# Reading a nanobody's interface with a RelE/ParE toxin

The surface this nanobody covers consists of a strand near the target's N-terminus and the helices beside it, where hydrophobic side chains lie among charged ones. The target is a type II toxin-antitoxin system RelE/ParE family toxin from Phyllobacteriaceae, or possibly one domain of it. All structures and binding effects described here are inferred by computation, not observed in experiments.

Target sequence: MKLVFLASTKPDLEWFRTYYEKIFPEGAGAARRQYVKAIDNIVFNPYIGRQVGMEGLRKFPVRKTPFAIVYEVFDDRVEIIRIWDQRADPELLELHEEAAVLE

Starting nanobody (VHH): QVQLQESGGGLVQAGGSLRLSCAASGRTFVPYLMGWFRQAPGKEREFVAAIDLIFGDTKYVDSVKGRFTISRDNSKNTVYLEMNSLKPEDTAVYYCGATVQYRTRPIGAEDYDYWGQGTQVTVSS

Predicted structure:
Amino acid sequence: MKLVFLASTKPDLEWFRTYYEKIFPEGAGAARRQYVKAIDNIVFNPYIGRQVGMEGLRKFPVRKTPFAIVYEVFDDRVEIIRIWDQRADPELLELHEEAAVLE
Amino acid sequence: QVQLQESGGGLVQAGGSLRLSCAASGRTFVPYLMGWFRQAPGKEREFVAAIDLIFGDTKYVDSVKGRFTISRDNSKNTVYLEMNSLKPEDTAVYYCGATVQYRTRPIGAEDYDYWGQGTQVTVSS
Repeated sequence: MKLVFLASTKPDLEWFRTYYEKIFPEGAGAARRQYVKAIDNIVFNPYIGRQVGMEGLRKFPVRKTPFAIVYEVFDDRVEIIRIWDQRADPELLELHEEAAVLE
Repeated sequence: QVQLQESGGGLVQAGGSLRLSCAASGRTFVPYLMGWFRQAPGKEREFVAAIDLIFGDTKYVDSVKGRFTISRDNSKNTVYLEMNSLKPEDTAVYYCGATVQYRTRPIGAEDYDYWGQGTQVTVSS
């Protein structure tokens, strides 16, 4: 199963890096391991995340972090749409769902 | 689709320094990993260095460790290779590569999905 990151993740990745470089650097090592495990779980079983919003759209937590991976499953690939800080305004997540689909 | 543009190559004397740049652009995907390869005439393309664009983890071939530094500027989607203490055996065409597909250990040329056109580095003795 092919897995790719959509451009919609770019500001999320910048926040994720800033968070673990400046806000909570002590947690960076553990977050890295949990992020890798979350991605590996999704690659192994793309339906492991819970369904959210539109059909095919799923969310899977990065354990022990405030972040979750929002992704969509296609026949030939998984597209990572967001790496979402769950403490952020949920309306910002929904605005980006339509933009990701339109690309 | 990701497009890669290298710059910064040139002629330098042994012991000198160069800084290569690789700008990645694309409307749909973000590169997961970017790296540098080099190819001297009559030789296979050789891995030089790579950087993870999520955590900034780096990897180098042994022959360049301590002399070359790979770094990133994710706000510009650009990766740099600082080359110090250059030797004539570093002479090659340097290629920037990127992968947008998640891979557990992308270290071979086959693991990279997109390539730049290459930039020549020539180190004279």

Numbering runs sequentially along each chain, without an antibody numbering scheme. At the start, the binder's CDR1 follows target residues V4 to A7, CDR2 meets the helices around L13 and Y35, and CDR3 reaches L3 and D40. Each variant mutates the running best and is compared with it.

## The strand and the helical face

Is the Y32L variant worse at binding than the starting design? Prediction: no, it's better. In CDR1, tyrosine and leucine both rest against the target's strand residue F5. The contact is unchanged, but a smaller, aliphatic side chain may fit that ring more comfortably. Y32L is carried forward.

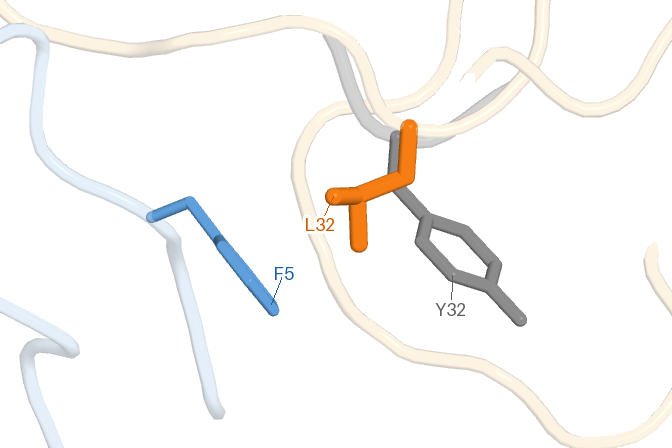
Y32L beside target F5, with the old side chain gray, the new one orange and target residues blue. Only one of the repeated predictions is pictured each time, with dashes for its possible hydrogen bonds; a bond that most other predictions lack is treated as absent in the text.

Does I54H with F55Y improve, impair or maintain binding? Prediction: it likely impairs it greatly. In CDR2, I54 lies against target F5, L13, F16 and Y35, and F55 against F16, R32 and Y35. The variant cannot be placed reliably. Both mutations bring polar groups to a largely hydrophobic patch, a plausible cost that cannot be assigned to either alone.

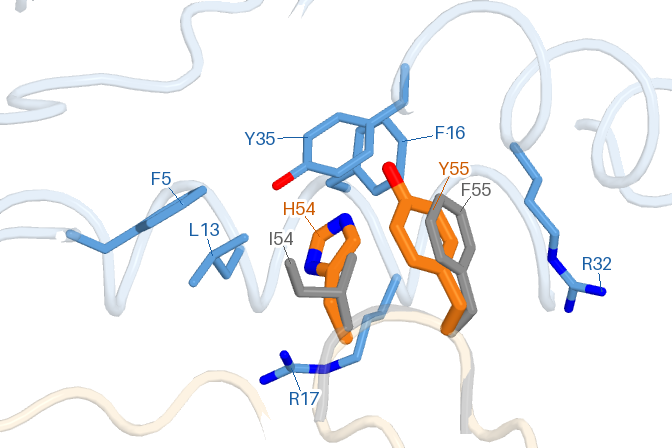
I54H and F55Y laid onto the earlier design's pose, with target F5, L13, F16, R17, R32 and Y35.

Would you expect F55Q to destabilise the complex? Prediction: yes, severely. The binding geometry again becomes uncertain. A flexible, polar glutamine is probably a poor substitute for a flat ring against target F16, R32 and Y35.

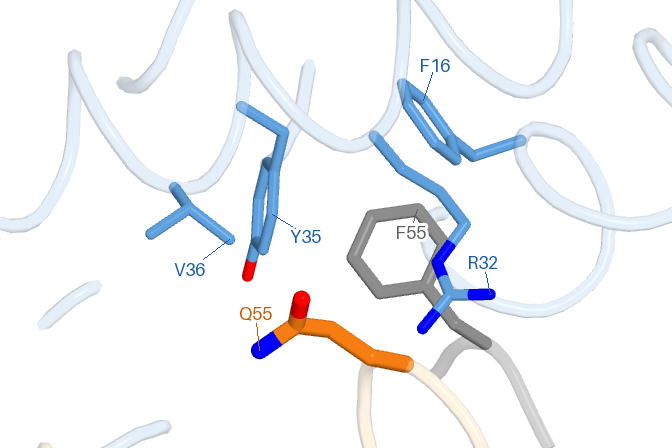
F55Q with target F16, R32, Y35 and V36.

Does the variant with G26A and Y102I bind less well than the running best? Prediction: yes, it's worse. G26 in CDR1 only grazes target K10. Y102 in CDR3 does much more, pairing backbones with target L3, contacting L3 and I39, and hydrogen-bonding to D40. Isoleucine cannot supply that side-chain bond, but with two mutations and no dependable pose, the cause stays open.

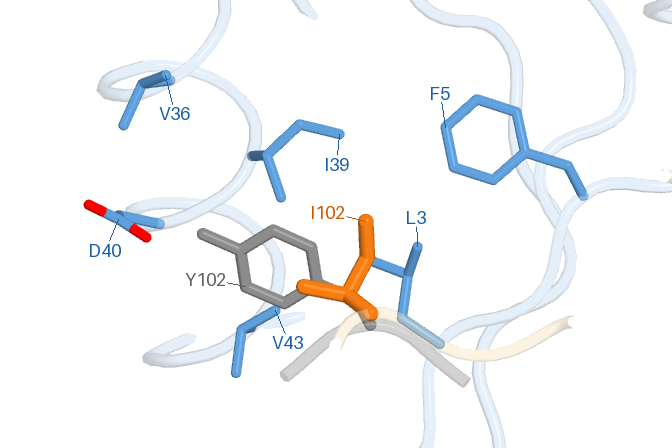
Y102I with target L3, I39, D40 and V43.

What does L32F do to binding? Prediction: it likely impairs it. Phenylalanine still meets target F5, and the binder's framework R72 gains contact with target R17, a like charge. Since tyrosine also trails leucine here, an aromatic ring may be too bulky for the position.

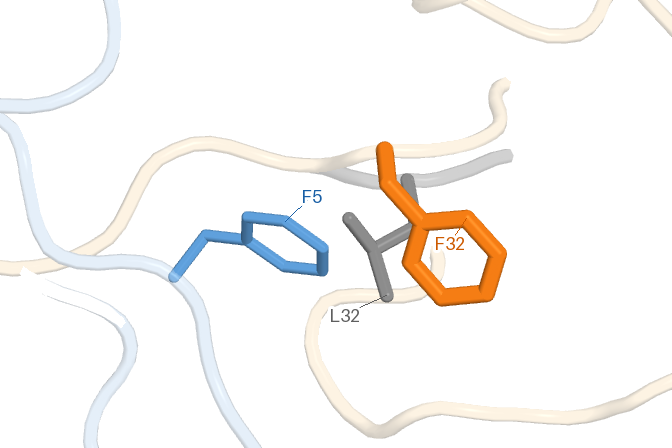
L32F beside target F5.

Should Y102F make the complex less stable? Prediction: yes, it likely does. Only the hydroxyl is removed, yet the variant has no trustworthy placement. This suggests that the tyrosine's hydrogen bond to target D40 helps hold CDR3 in position.

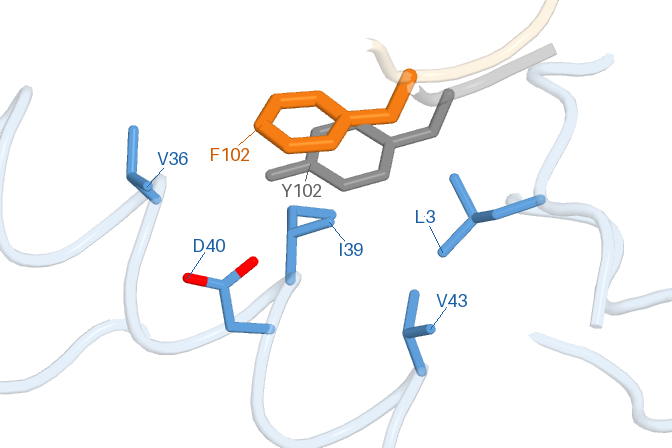
Y102F with target L3, I39, D40 and V43.

Is I54F a poorer binder than the running best? Prediction: no, it's far better. The new ring gives up target F5 but keeps L13, F16 and Y35, and probably fills the space among them more fully.

The surroundings adjust too. Binder F55 trades target F16 for V36, and binder T104 gains target V43. The backbone hydrogen bond from binder L53 to target R17 disappears, as does the salt bridge from binder R72 to target E21, so neither seems essential. I54F joins the running best.

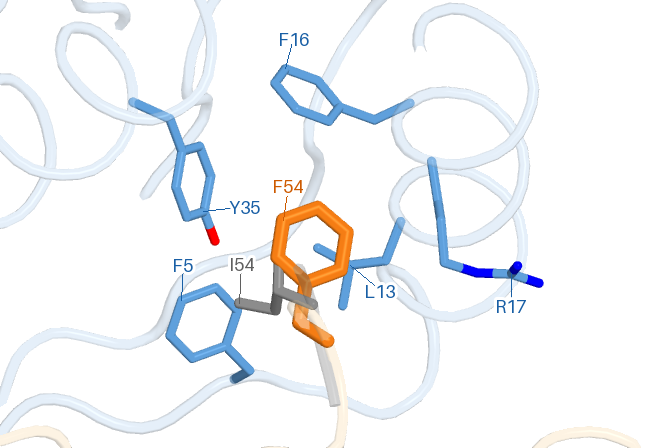
I54F with target F5, L13, F16, R17 and Y35.

## The loops around the helical patch

Do L32W and T104A together help binding, harm it or leave it alone? Prediction: they likely harm it greatly. Tryptophan keeps no steady hold on the target, although binder Y102 now reaches target F5. In CDR3, T104 contacts target D40, V43 and F44, whereas alanine only brushes D40. Either too much bulk at 32 or too little at 104 could be responsible.

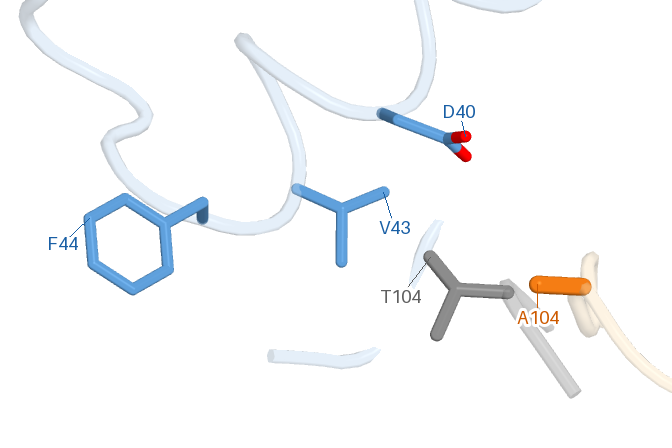
T104A with target D40, V43 and F44.

Would F29Y with F54I destabilise the complex? Prediction: yes, it is likely destabilised. In CDR1, Y29 keeps the phenylalanine's contacts with target V4 and L6. I54 regains target F5 but loses F16, while binder F55 shifts from target V36 back to F16 and binder T104 leaves target V43. The earlier single mutation at 54 makes the reversion the likelier cause, though F29Y is not tested alone.

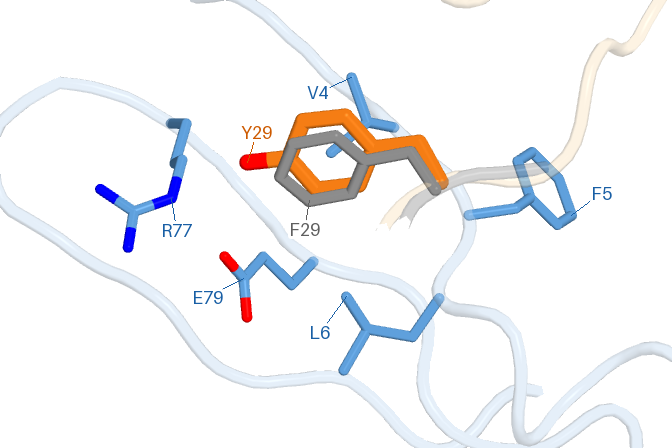
F29Y with target V4, F5, L6, R77 and E79.

Is Q101H worse at binding than the running best? Prediction: no, they're comparable. At this CDR3 position, histidine keeps the contact with target K2 and adds V4. An extra contact need not bring a benefit, and Q101 stays.

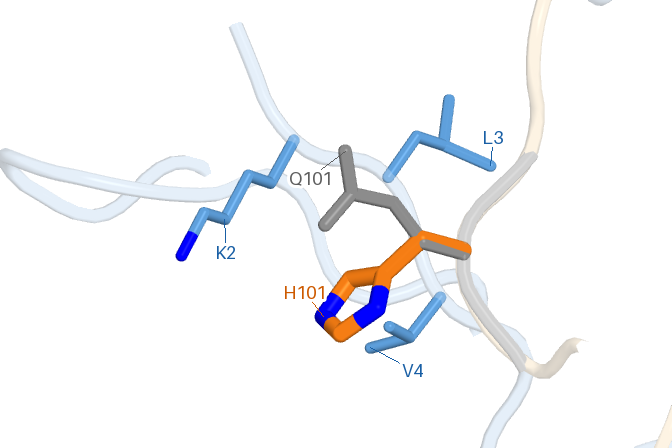
Q101H with target K2, L3 and V4.

How does binding respond to F54L with V100F? Prediction: it likely suffers badly. Leucine removes the ring that meets target L13, F16 and Y35. Phenylalanine adds bulk in CDR3, where V100 only skims target L3, V4 and F5. No reliable pose emerges, so an underfilled patch and a crowded strand both remain possible explanations.

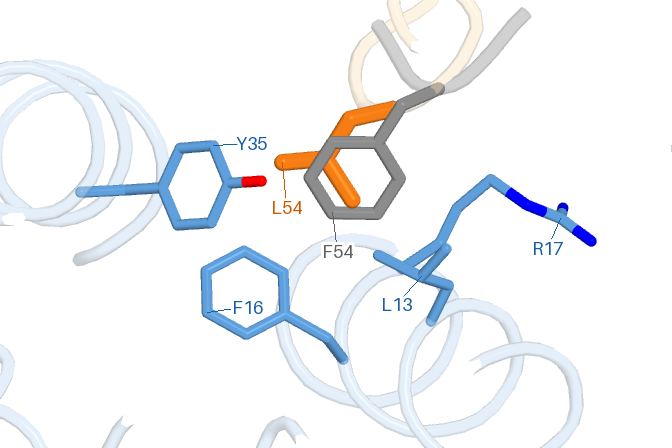
F54L with target L13, F16, R17 and Y35.

With F54 now in place, would you expect L32F to destabilise the complex? Prediction: yes, markedly. Phenylalanine makes only glancing contact with target F5, and binder T104 loses target V43. Leucine's apparent advantage in fit thus holds in both backgrounds.

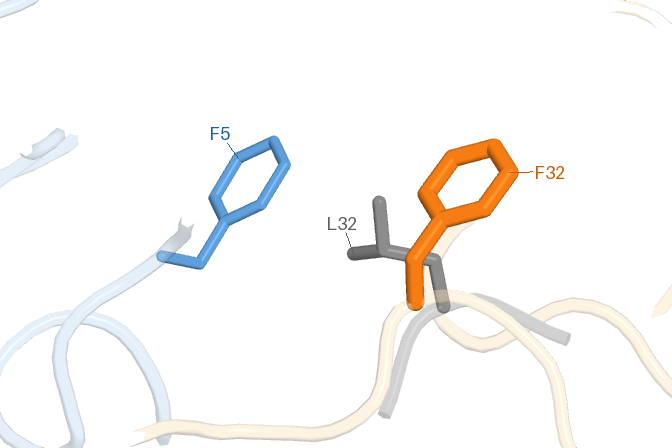
L32F and the target's F5.

## CDR1 and the contacts across the interface

Does the variant with R27S and V30Y bind worse than the running best? Prediction: no, it's better. R27 has no lasting target contact, and serine merely brushes target A7. Y30 preserves valine's backbone hydrogen bond to target F5 and its contacts with F5 and K10, while the longer side chain also reaches L13.

Elsewhere, the binder's framework S75 gains a backbone hydrogen bond with target K10, and binder T104 loses target V43. This comparison cannot divide the credit between the mutations, and both are carried forward.

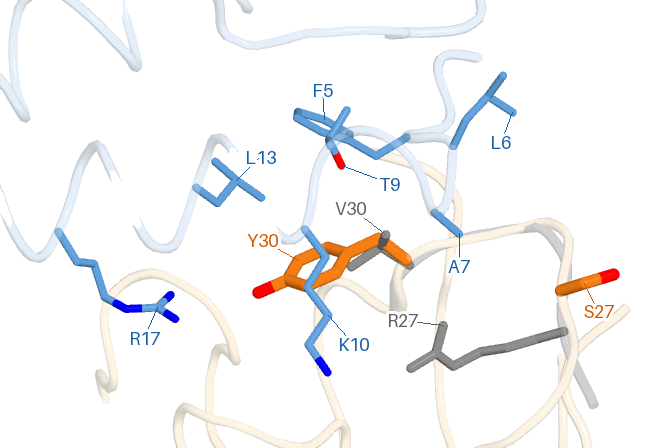
R27S and V30Y with target F5, A7, K10 and L13.

Does I107V improve, impair or maintain binding? Prediction: it likely maintains it. Neither side chain at this CDR3 position touches the target consistently, so trimming one carbon plausibly matters little. The running best keeps I107.

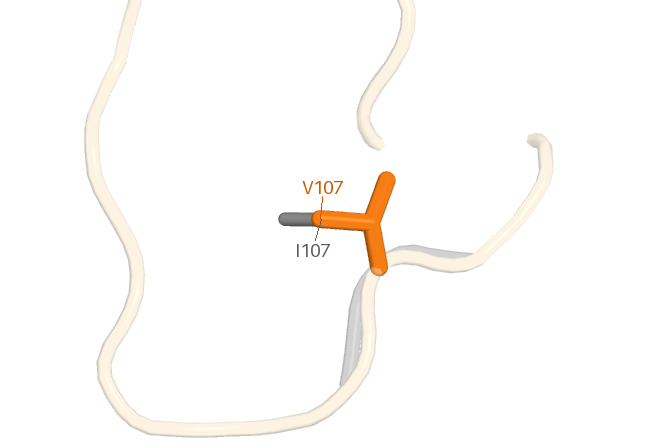
I107V, with no target residue near enough to be drawn.

Would Y102F destabilise the complex in this background? Prediction: yes, greatly. Phenylalanine keeps the backbone pairing with target L3 and the contacts with L3, I39 and V43, but loses both its contact and its hydrogen bond with D40. With so much else preserved, the hydroxyl's bond to that carboxylate looks important.

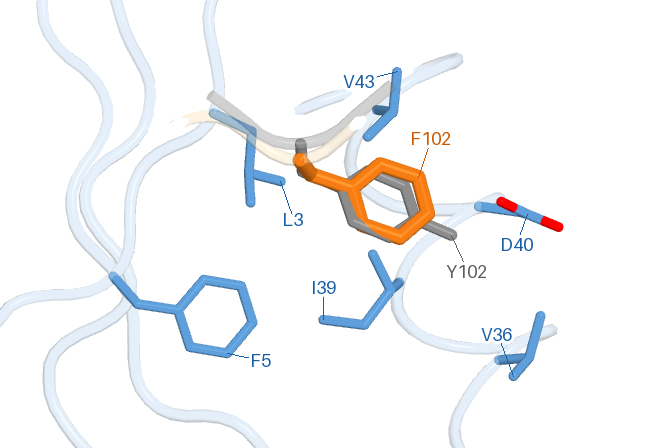
Y102F among target L3, F5, I39, D40 and V43.

Is F55I worse at binding than the running best? Prediction: yes, far worse. F55 lies against target R32, Y35 and V36, and with isoleucine the docking becomes uncertain. Hydrophobicity alone seems insufficient here. A flat ring probably suits the neighbouring arginine and tyrosine better than either a branched chain or glutamine.

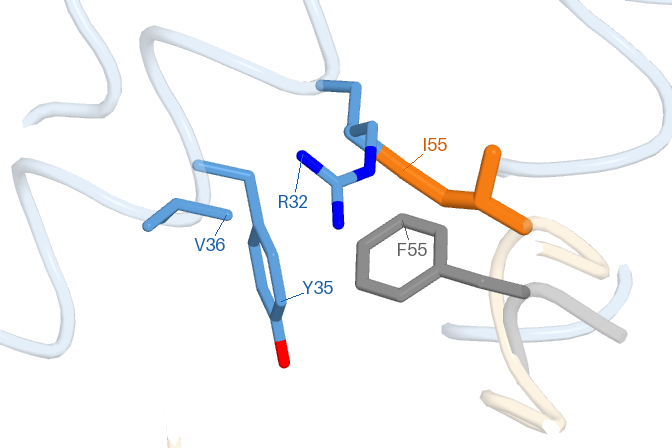
F55I with target R32, Y35 and V36.

What effect does F29H have on binding? Prediction: likely little or none. Histidine keeps target V4 but loses L6, and the backbone hydrogen bond with target K10 passes from binder S75 to N74. The position appears to tolerate a smaller, more polar ring, but F29 is retained.

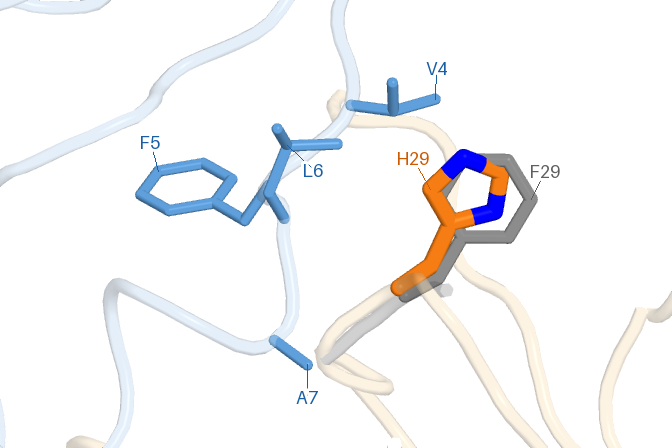
F29H with target V4, F5, L6 and A7.

Would you expect S27R to make the complex less stable? Prediction: yes, much less. Both side chains only graze target A7, so the contacts do not explain the drop. An effect on CDR1's shape or charge is possible. This reversion does indicate that serine matters alongside Y30, whose own contribution is never isolated.

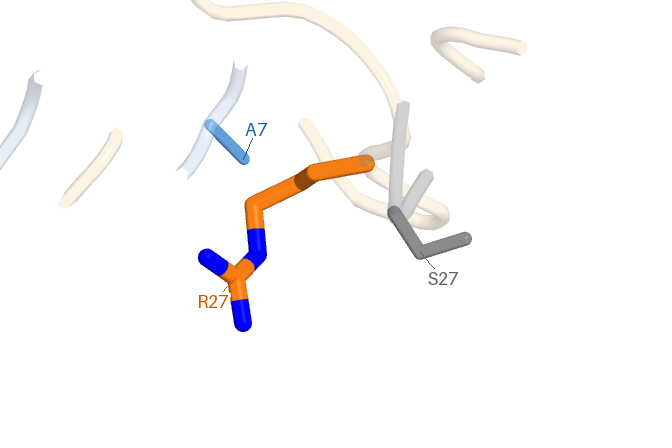
S27R beside target A7.

Is the Y102N variant a weaker binder than the running best? Prediction: yes, far weaker. Asparagine keeps the backbone bond to target L3 and the contact with I39, but no longer nestles against L3, D40 or V43, nor hydrogen-bonds to D40. Binder F55 also loses target V36, and a new salt bridge from binder R103 to D40 does not compensate. Polarity without tyrosine's reach and ring seems inadequate.

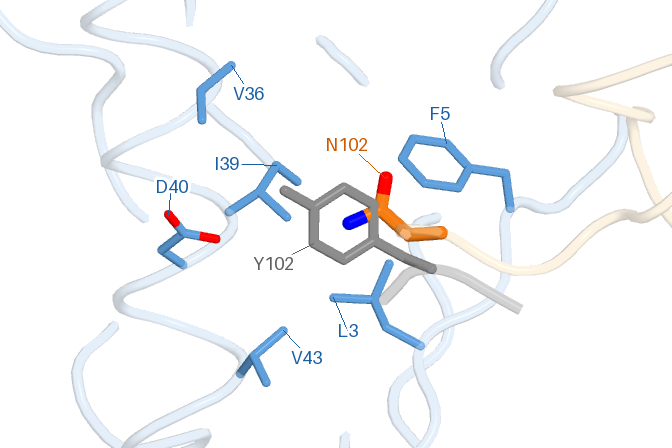
Y102N with target L3, I39, D40 and V43.

## What the target wants from a binder

The best design overall carries R27S, V30Y, Y32L and I54F. It is predicted to bind far better than the start, with a confidently modelled interface.

Final sequence: QVQLQESGGGLVQAGGSLRLSCAASGSTFYPLLMGWFRQAPGKEREFVAAIDLFFGDTKYVDSVKGRFTISRDNSKNTVYLEMNSLKPEDTAVYYCGATVQYRTRPIGAEDYDYWGQGTQVTVSS

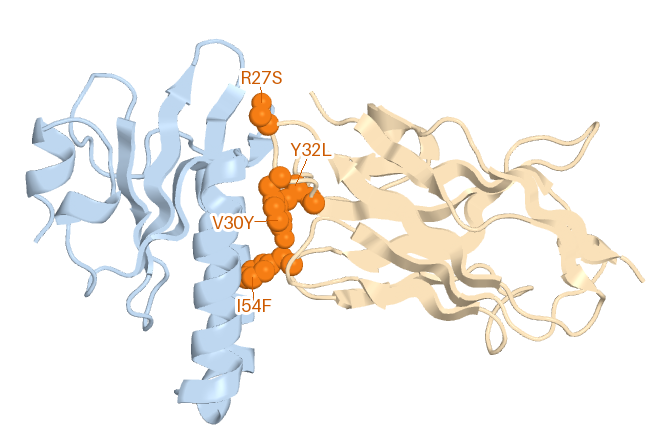
The whole final complex, with the target pale blue, the binder pale orange and side chains that differ from the start as orange spheres.

On the helices, the predictions favor phenylalanine at binder positions 54 and 55. F54 covers target L13, F16, R17 and Y35, while F55 meets R32, Y35 and V36, and nearby binder D57 forms a salt bridge with R32. At 102 they favor tyrosine, whose ring lies against target L3, I39 and V43 while its hydroxyl bonds to D40.

Along the target's N-terminal stretch, binder T28, Y30 and Y102 make backbone hydrogen bonds to A7, F5 and L3 respectively. Here the predictions favor leucine at 32 against target F5, and serine at 27 in combination with tyrosine at 30. Positions 29, 101 and 107 each tolerate the single substitution tested alone.

The changes to avoid, on these predictions, are aromatic bulk at 32, arginine at 27 alongside Y30, loss of the ring at 54 or 55, and replacements at 102 that give up either the ring or the bond to target D40.